Side-chain changes at the interface of a nanobody and an archaeal nucleotidyltransferase

The target is a nucleotidyltransferase from Methanomicrobiales: MVGPRTVQEHKRRLESELQVFVDHWSRDPSIKKIILFGSVARGDVHRSSDLDLIIIQETDKKFLSRLEPFYRDARIAMDILVYTPEEFAAMMEGVFLKNALRDGVVIYEAGTGKRRKQMAETSGA

The starting binder is a nanobody, numbered sequentially along its chain: EVQLVESGGGLVQAGESLRLSCAASGSNRSFNYTGWYRQPPGKQREGVAAIFASGRTQYAESVKGRFAISKANAKNTVYLQMNSLRPEDTAVYYCKVRAGSLSYWGQGTQVTVSS

Predicted starting complex, target first:
């Protein structure tokens, strides 16, 4: 039996923090889409797993300035990529985005009413 | 609390190289990312490069191909290798770490590139 921070405990923490993140940022009209990718999106959650996110945002900010607001309230390790809608469309043909999106999960999209996270969706372990 | 110490700045000729170091001490928590910023004379501070916990890197367009960011986890140190330096790279260079909701800045190191 693994100690107090089991894989299941870590998974629940990641899901909770992701829900808080999405609930907060979905209220900002500049945020068009949030995509979860990487090991968590594949279901390969380990005790050291981070949240990997792609955010599609309408913004005039430069690359490092774009990141600052998203980390302000972060309580877990996150790897966040921010693209404007135009940048995202242009980069869809790139190898990195194709690989990230292969396993990626859209967890929020503006204008569709999609909210992928509900508290009743906890699966039994 | 995290303390950051930059080093490696100096005066160099155009075309030469410098390697900046940012050593972190204090907390042993992991950082979401470490970034290098610079403030040229009379201009606003701008982002130059970042390295994330995953090892992924990002660069400003003005430095791609000339600068390389890397980290030595055992030493809790991030480096900025600056090659093919130009007079417009003259600036005070700062490192910054993001640790959750907190960020920490170094005091800066001067880089001056003469033509």
């Amino acid at each position: 039996m693994v100690g107090p921070r089991t894989v299941q405990e870590h998974k629940r923490r990641l899901e909770s923090e992701l829900q808080v993140f999405v609930d907060h940022w979905s209220r900002d009209p500049s945020i068009k889409k949030i995509i979860l990718f990487g090991s968590v999106a594949r279901g390969d959650v380990h005790r050291s797993s981070d949240l990997d996110l792609i955010i599609i945002q309408e913004t005039d900010k430069k690359f490092l300035s774009r990141l600052e607001p998203f980390y302000r309230d972060a309580r877990i390790a996150m790897d966040i990529l921010v693209y404007t809608p135009e940048e995202f469309a242009a980069m869809m043909e790139g190898v990195f985005l194709k690989n990230a999106l292969r396993d990626g999960v859209v967890i929020y999209e503006a204008g569709t009413g999609k909210r992928r996270k509900q508290m009743a969706e906890t699966s039994g372990a | 609390e995290v303390q950051l110490v930059e080093s490696g700045g100096g005066l160099v000729q155009a075309g030469e190289s410098l390697r900046l170091s940012c050593a972190a001490s204090g907390s042993n928590r992991s950082f979401n990312y470490t970034g290098w910023y610079r403030q040229p004379p009379g201009k606003q501070r701008e982002g130059v490069a970042a390295i994330f916990a995953s090892g992924r890197t990002q660069y400003a367009e003005s430095v791609k191909g000339r600068f390389a960011i890397s980290k030595a986890n055992a030493k809790n140190t991030v480096y900025l290798q600056m090659n093919s330096l130009r007079p417009e790279d003259t600036a005070v260079y700062y490192c910054k770490v993001r640790a959750g909701s907190l960020s920490y800045w170094g005091q800066g190191t001067q880089v001056t590139v003469s033509s």

All structures and binding effects described here are predictions, not measurements, and may be mistaken.

Round 1 makes the change F52V in the binder's CDR2, where the phenylalanine rests against the target's L67 and D79. Predicted binding is greatly reduced, and the complex cannot be placed with confidence. Valine is probably too short to fill the space the ring occupies. The starting design is kept.

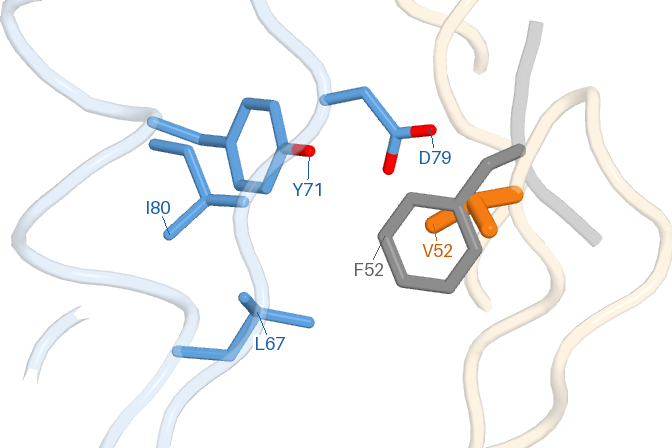
F52V near target L67, Y71, D79 and I80, with the old side chain in gray, the new one in orange and target residues in blue. In every panel, a dashed line is a polar contact in that particular model; only those that persist from model to model count as bonds in the text.

Round 2 combines N32Y, F52Y and R56K. The binder's N32, in CDR1, touches target Y71, F52 lies against L67 and D79, and R56, in CDR2, forms a salt bridge with D79 and contacts F96. The variant is predicted to bind more weakly and is dropped. Both tyrosines make hydrogen bonds to the target's backbone, and the lysine pairs with target D52 and D79, but position 52 loses L67. Added contacts need not mean a better fit, though no single change can be blamed.

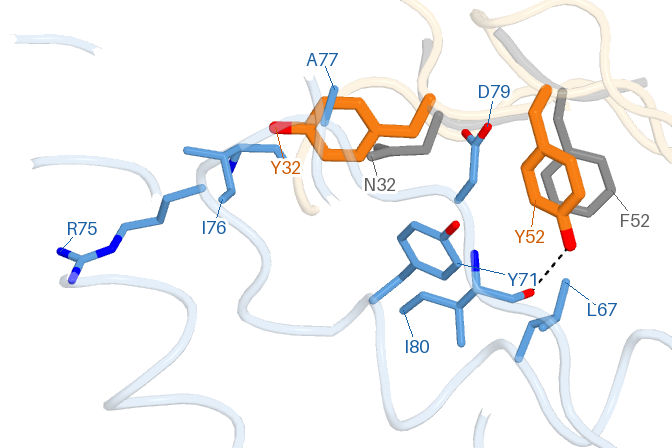
F52Y and N32Y, with target L67, Y71, I76, A77, D79 and I80.

Round 3 tries N32Q alone, lengthening the amide that touches target Y71. Predicted binding is improved, and this becomes the best design so far. Glutamine keeps that contact, adds target A77 and forms hydrogen bonds to the backbone of I76 and M78. Its extra methylene probably brings the amide within reach of these main-chain groups.

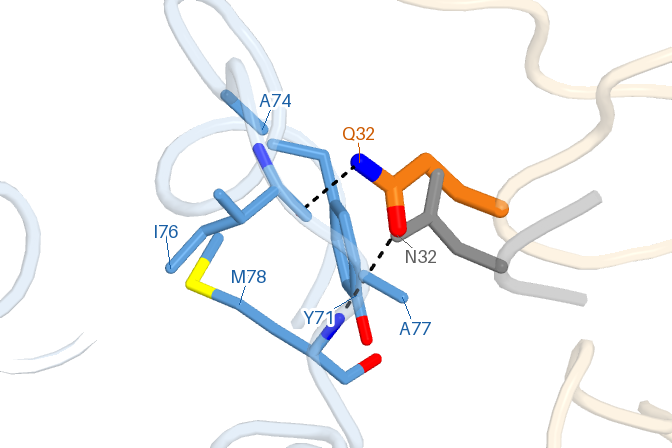
N32Q, with target Y71, I76, A77 and M78.

In round 4, S101G removes a CDR3 side chain that only grazes the target's Y71 and R72. The change is predicted to diminish binding and is discarded. Glycine scarcely reaches target A74, and the salt bridge from binder R98 to target E68 disappears. Greater loop flexibility may be the cost, although the contacts do not establish this.

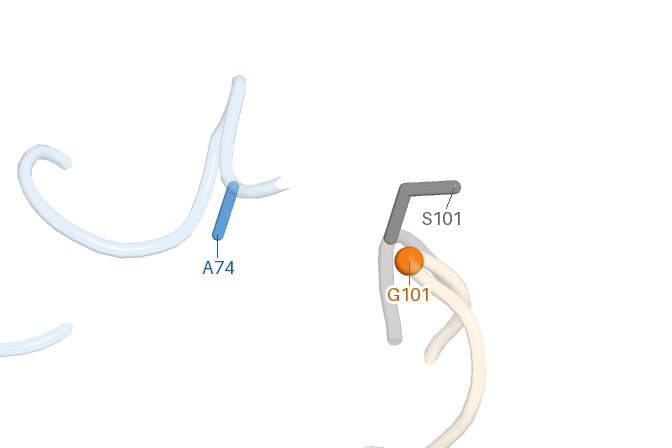
S101G beside target A74, with the old binder laid onto the new pose.

Round 5 introduces R98L in CDR3, replacing an arginine that pairs with E68 and lies against Y71 on a target helix. Predicted binding is reduced, so arginine stays. Leucine contacts target Y71 and R72, but the salt bridge is gone and the binder's Q32 loses touch with Y71. A branched, nonpolar group may sit poorly in these charged surroundings.

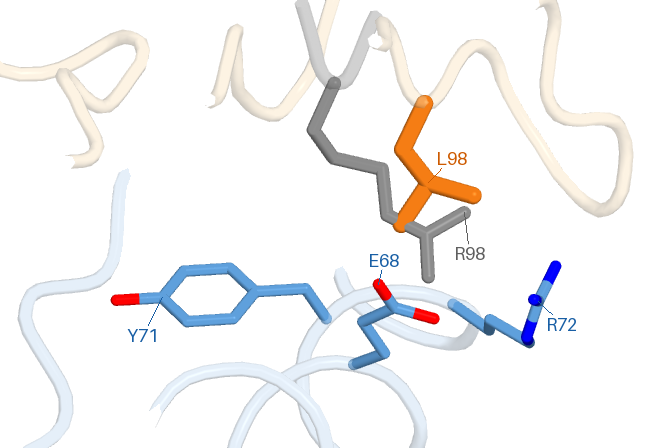
R98L, with target E68, Y71 and R72.

Round 6 brings together Q32M, F52L and R56G. These replace the binder's glutamine bonded to the backbone of target I76 and M78, its ring against L67 and D79, and its arginine contacting D79 and L81. The set is predicted to diminish binding sharply and is not kept. No reliable arrangement of the complex emerges. Removing an amide, a ring and a charge at once plausibly leaves too little to hold it together.

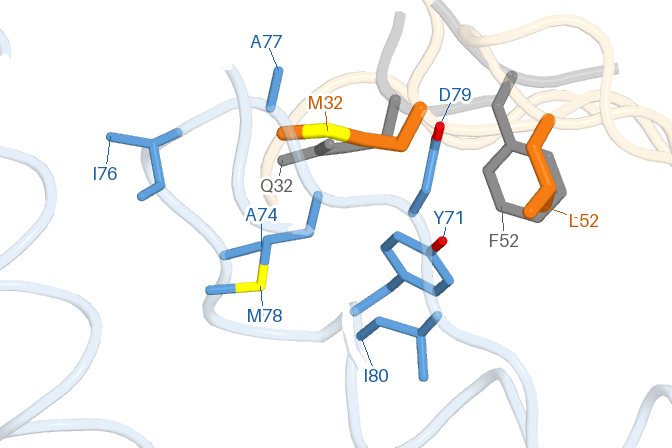
Q32M and F52L, with target Y71, I76, M78, D79 and I80.

Round 7 tests R98Q, again replacing the arginine that contacts target E68 and Y71. This variant is predicted to bind more tightly and becomes the best design so far. Glutamine stays against Y71, while both the salt bridge and the hydrogen bond from binder Y33 to E68 are lost. That salt bridge is therefore dispensable, and its loss alone cannot account for the leucine result. An unbranched polar side chain may suit the site, but the contacts do not explain the gain.

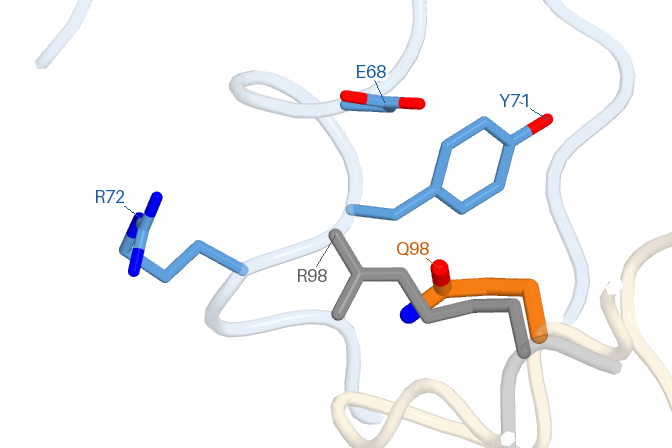
R98Q, with target E68, Y71 and R72.

Round 8 alters CDR2 with F52L, S54R and Q58I. Beforehand, the binder's F52 touches target D79, S54 forms a hydrogen bond to it, and Q58 lies against F63 and L81 while bonding to the backbone of I80. Predicted binding is reduced, and the set is dropped. The new arginine pairs with target D50 and the isoleucine contacts F63 and L64, but the bond from position 54 to D79 is lost. Binder Q32 also trades its backbone bonds to I76 and M78 for one to Y71, suggesting an unfavorable shift of the interface.

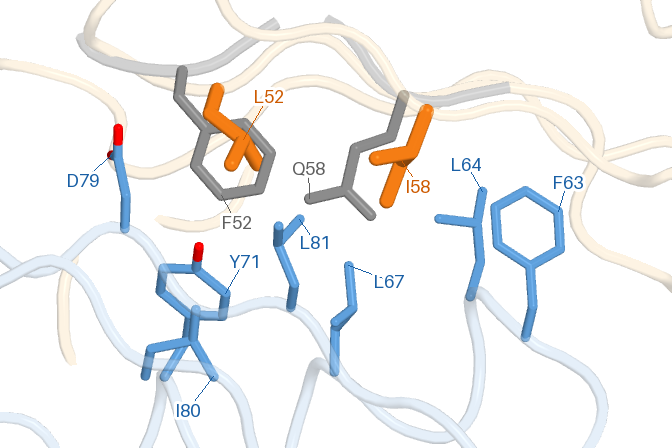
Q58I and F52L, with target F63, L64, L67, D79, I80 and L81.

Round 9 makes the change A53R at a CDR2 position with no consistent target contact. Predicted binding is essentially unchanged, and alanine is retained. Arginine forms a salt bridge with target D50 and touches A77, while binder Q58 loses its bond to the backbone of I80. The gain and loss may cancel, or the new charge pair may contribute little in competition with water.

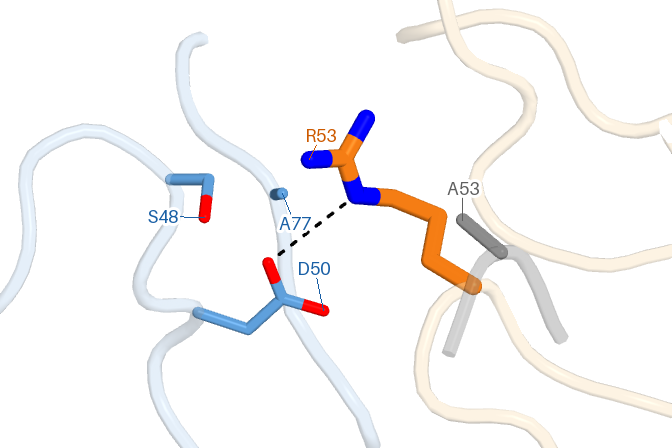
A53R, with target S48, D50 and A77.

Round 10 combines F52L, R56I and Q58L. The binder's F52 touches target D79, R56 pairs with D79 and contacts F96, and Q58 meets F63, L81 and the backbone of I80. The result is predicted to bind more weakly and is set aside. The new side chains find nonpolar partners among target F63, L81 and F96, but the salt bridge vanishes, as do both backbone bonds from binder Q32. The hydrophobic packing apparently does not repay these polar losses.

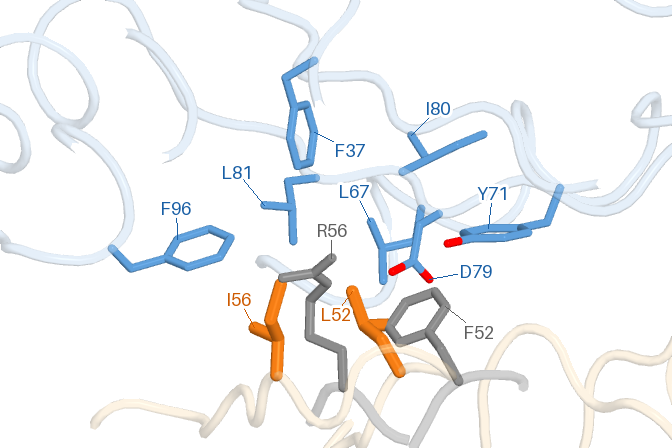
R56I and F52L, with target F37, L67, D79, L81 and F96.

Round 11 isolates Q58L, replacing the amide that lies against target F63 and L81 and bonds to the backbone of I80. The change is predicted to boost binding and joins the best design so far. Leucine gives up the hydrogen bond but keeps both hydrophobic neighbors, which probably favor a nonpolar partner. Elsewhere, binder Y33 gains contact with target L67, and binder S103 replaces Y37 in bonding to target E68. The previous round's loss thus appears to come from its other changes, or from the combination.

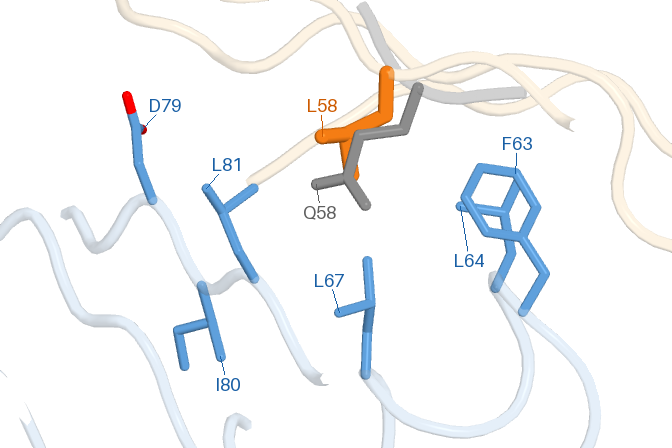
Q58L, with target F63, L64, I80 and L81.

Round 12 introduces S30P in CDR1 with A50L and A53R in CDR2. Of the binder's old residues, only A50 has a steady contact, with target L64. Predicted binding is improved, and all three are carried forward. Leucine lies against L64, arginine touches target A77, and proline has no lasting contact. Binder F52 gains target I80 and binder L58 gains L64, although the framework loses some packing against F63 and L64. Fuller hydrophobic packing or a stiffer CDR1 could be responsible. A53R was neutral alone, but the credit cannot be assigned to any one change.

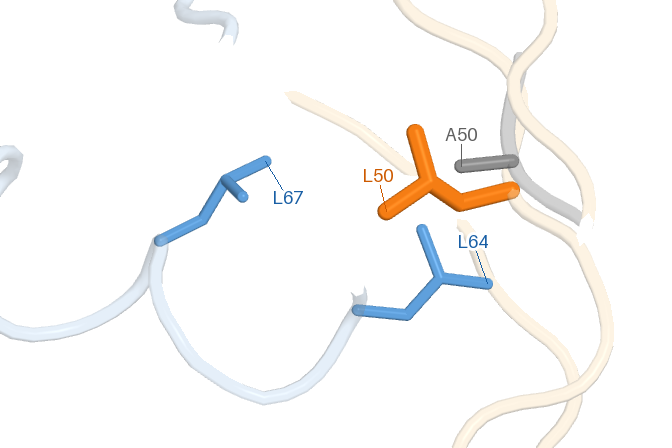
A50L, with target L64 and L67.

In round 13, K96Y replaces a CDR3 lysine that forms a salt bridge with target E68. Predicted binding is about the same, and lysine is kept. Tyrosine makes only glancing contact with E68, and the hydrogen bond from binder S103 to that residue is lost. As in round 7, pairing a charge with E68 seems unnecessary.

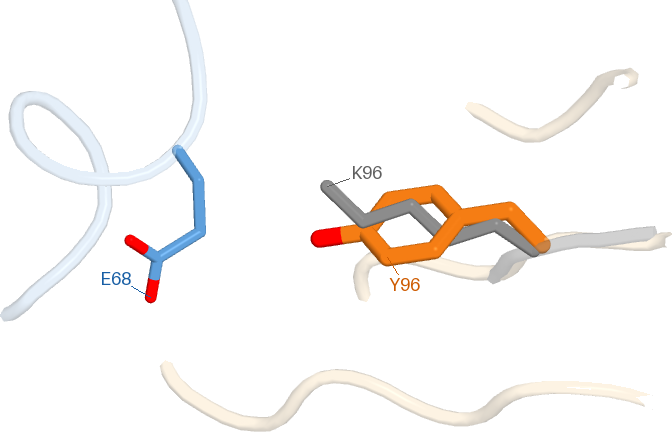
K96Y beside target E68.

Round 14 tests F52E, Y59N and S101D. The binder's F52 now contacts target L67, D79 and I80, Y59 in CDR2 brushes F63 and L64, and S101 touches R72. The variant is predicted to bind far more weakly and is dropped. No dependable model of the complex results. Glutamate would put a negative charge beside D79 and two hydrophobic residues, a plausible cause, though the other changes may contribute.

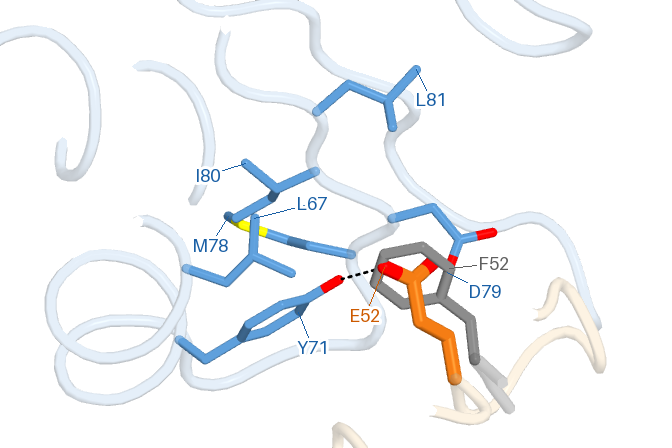
F52E, with target L67, Y71, D79, I80 and L81.

Round 15 applies R56G to an arginine that now touches target F37 and pairs with both D52 and D79 on the target's strands. Predicted binding is greatly reduced, so arginine remains. Glycine makes no steady contact. The two aspartates lose a positive partner, which probably explains much of the effect, and the loop may also loosen.

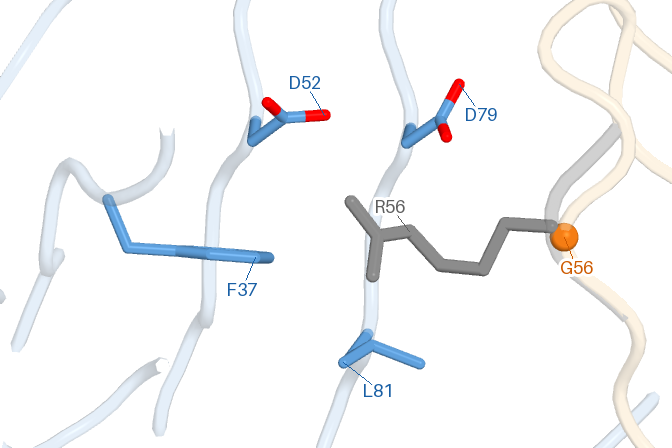
R56G, with target F37, D52, D79 and L81.

Round 16 makes the change S54V, replacing the binder hydroxyl that bonds to target D79. This is predicted to diminish binding greatly, and serine is kept. Valine hardly touches target D50 or D79, and binder F52 loses contact with I80. A branched, nonpolar side chain cannot donate a hydrogen bond to the carboxylate and may also disturb the neighboring ring.

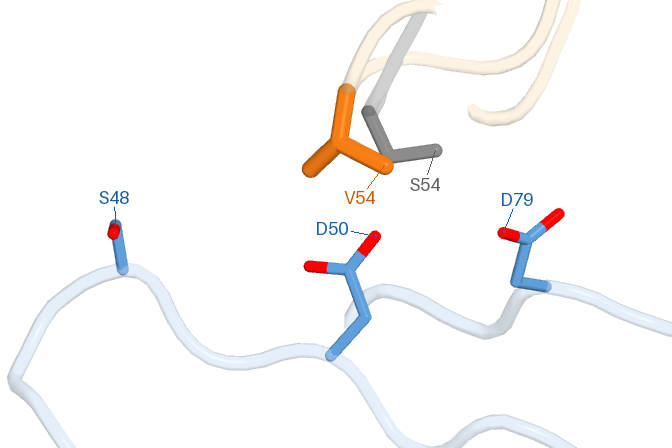
S54V, with target S48, D50 and D79.

The best design overall comes from round 12. It carries S30P, N32Q, A50L, A53R, Q58L and R98Q, and is predicted, in a confidently modelled complex, to bind far more tightly than the starting nanobody: EVQLVESGGGLVQAGESLRLSCAASGSNRPFQYTGWYRQPPGKQREGVALIFRSGRTLYAESVKGRFAISKANAKNTVYLQMNSLRPEDTAVYYCKVQAGSLSYWGQGTQVTVSS

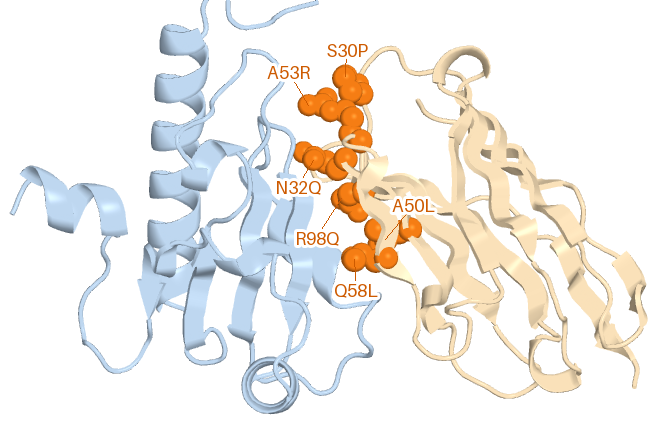
The final complex, with the target in pale blue, the binder in pale orange and the side chains that differ from the start as orange spheres.

The predictions favor a binder that surrounds the target's D79 with three CDR2 side chains: phenylalanine at 52, which also covers target L67 and I80, serine at 54 as a hydrogen bond donor, and arginine at 56, which also pairs with target D52. The hydrophobic patch of target F63, L64 and L81 favors leucine at binder position 58 and accepts it at 50. Glutamine is preferred at binder position 32, where it reaches the backbone of target I76 and M78, and at 98, against target Y71. Salt bridges to the target's E68 and D50 appear to add little. The changes to avoid are a small side chain at binder position 52, and probably an acidic one, along with valine at 54, leucine at 98, and glycine at 56 or 101.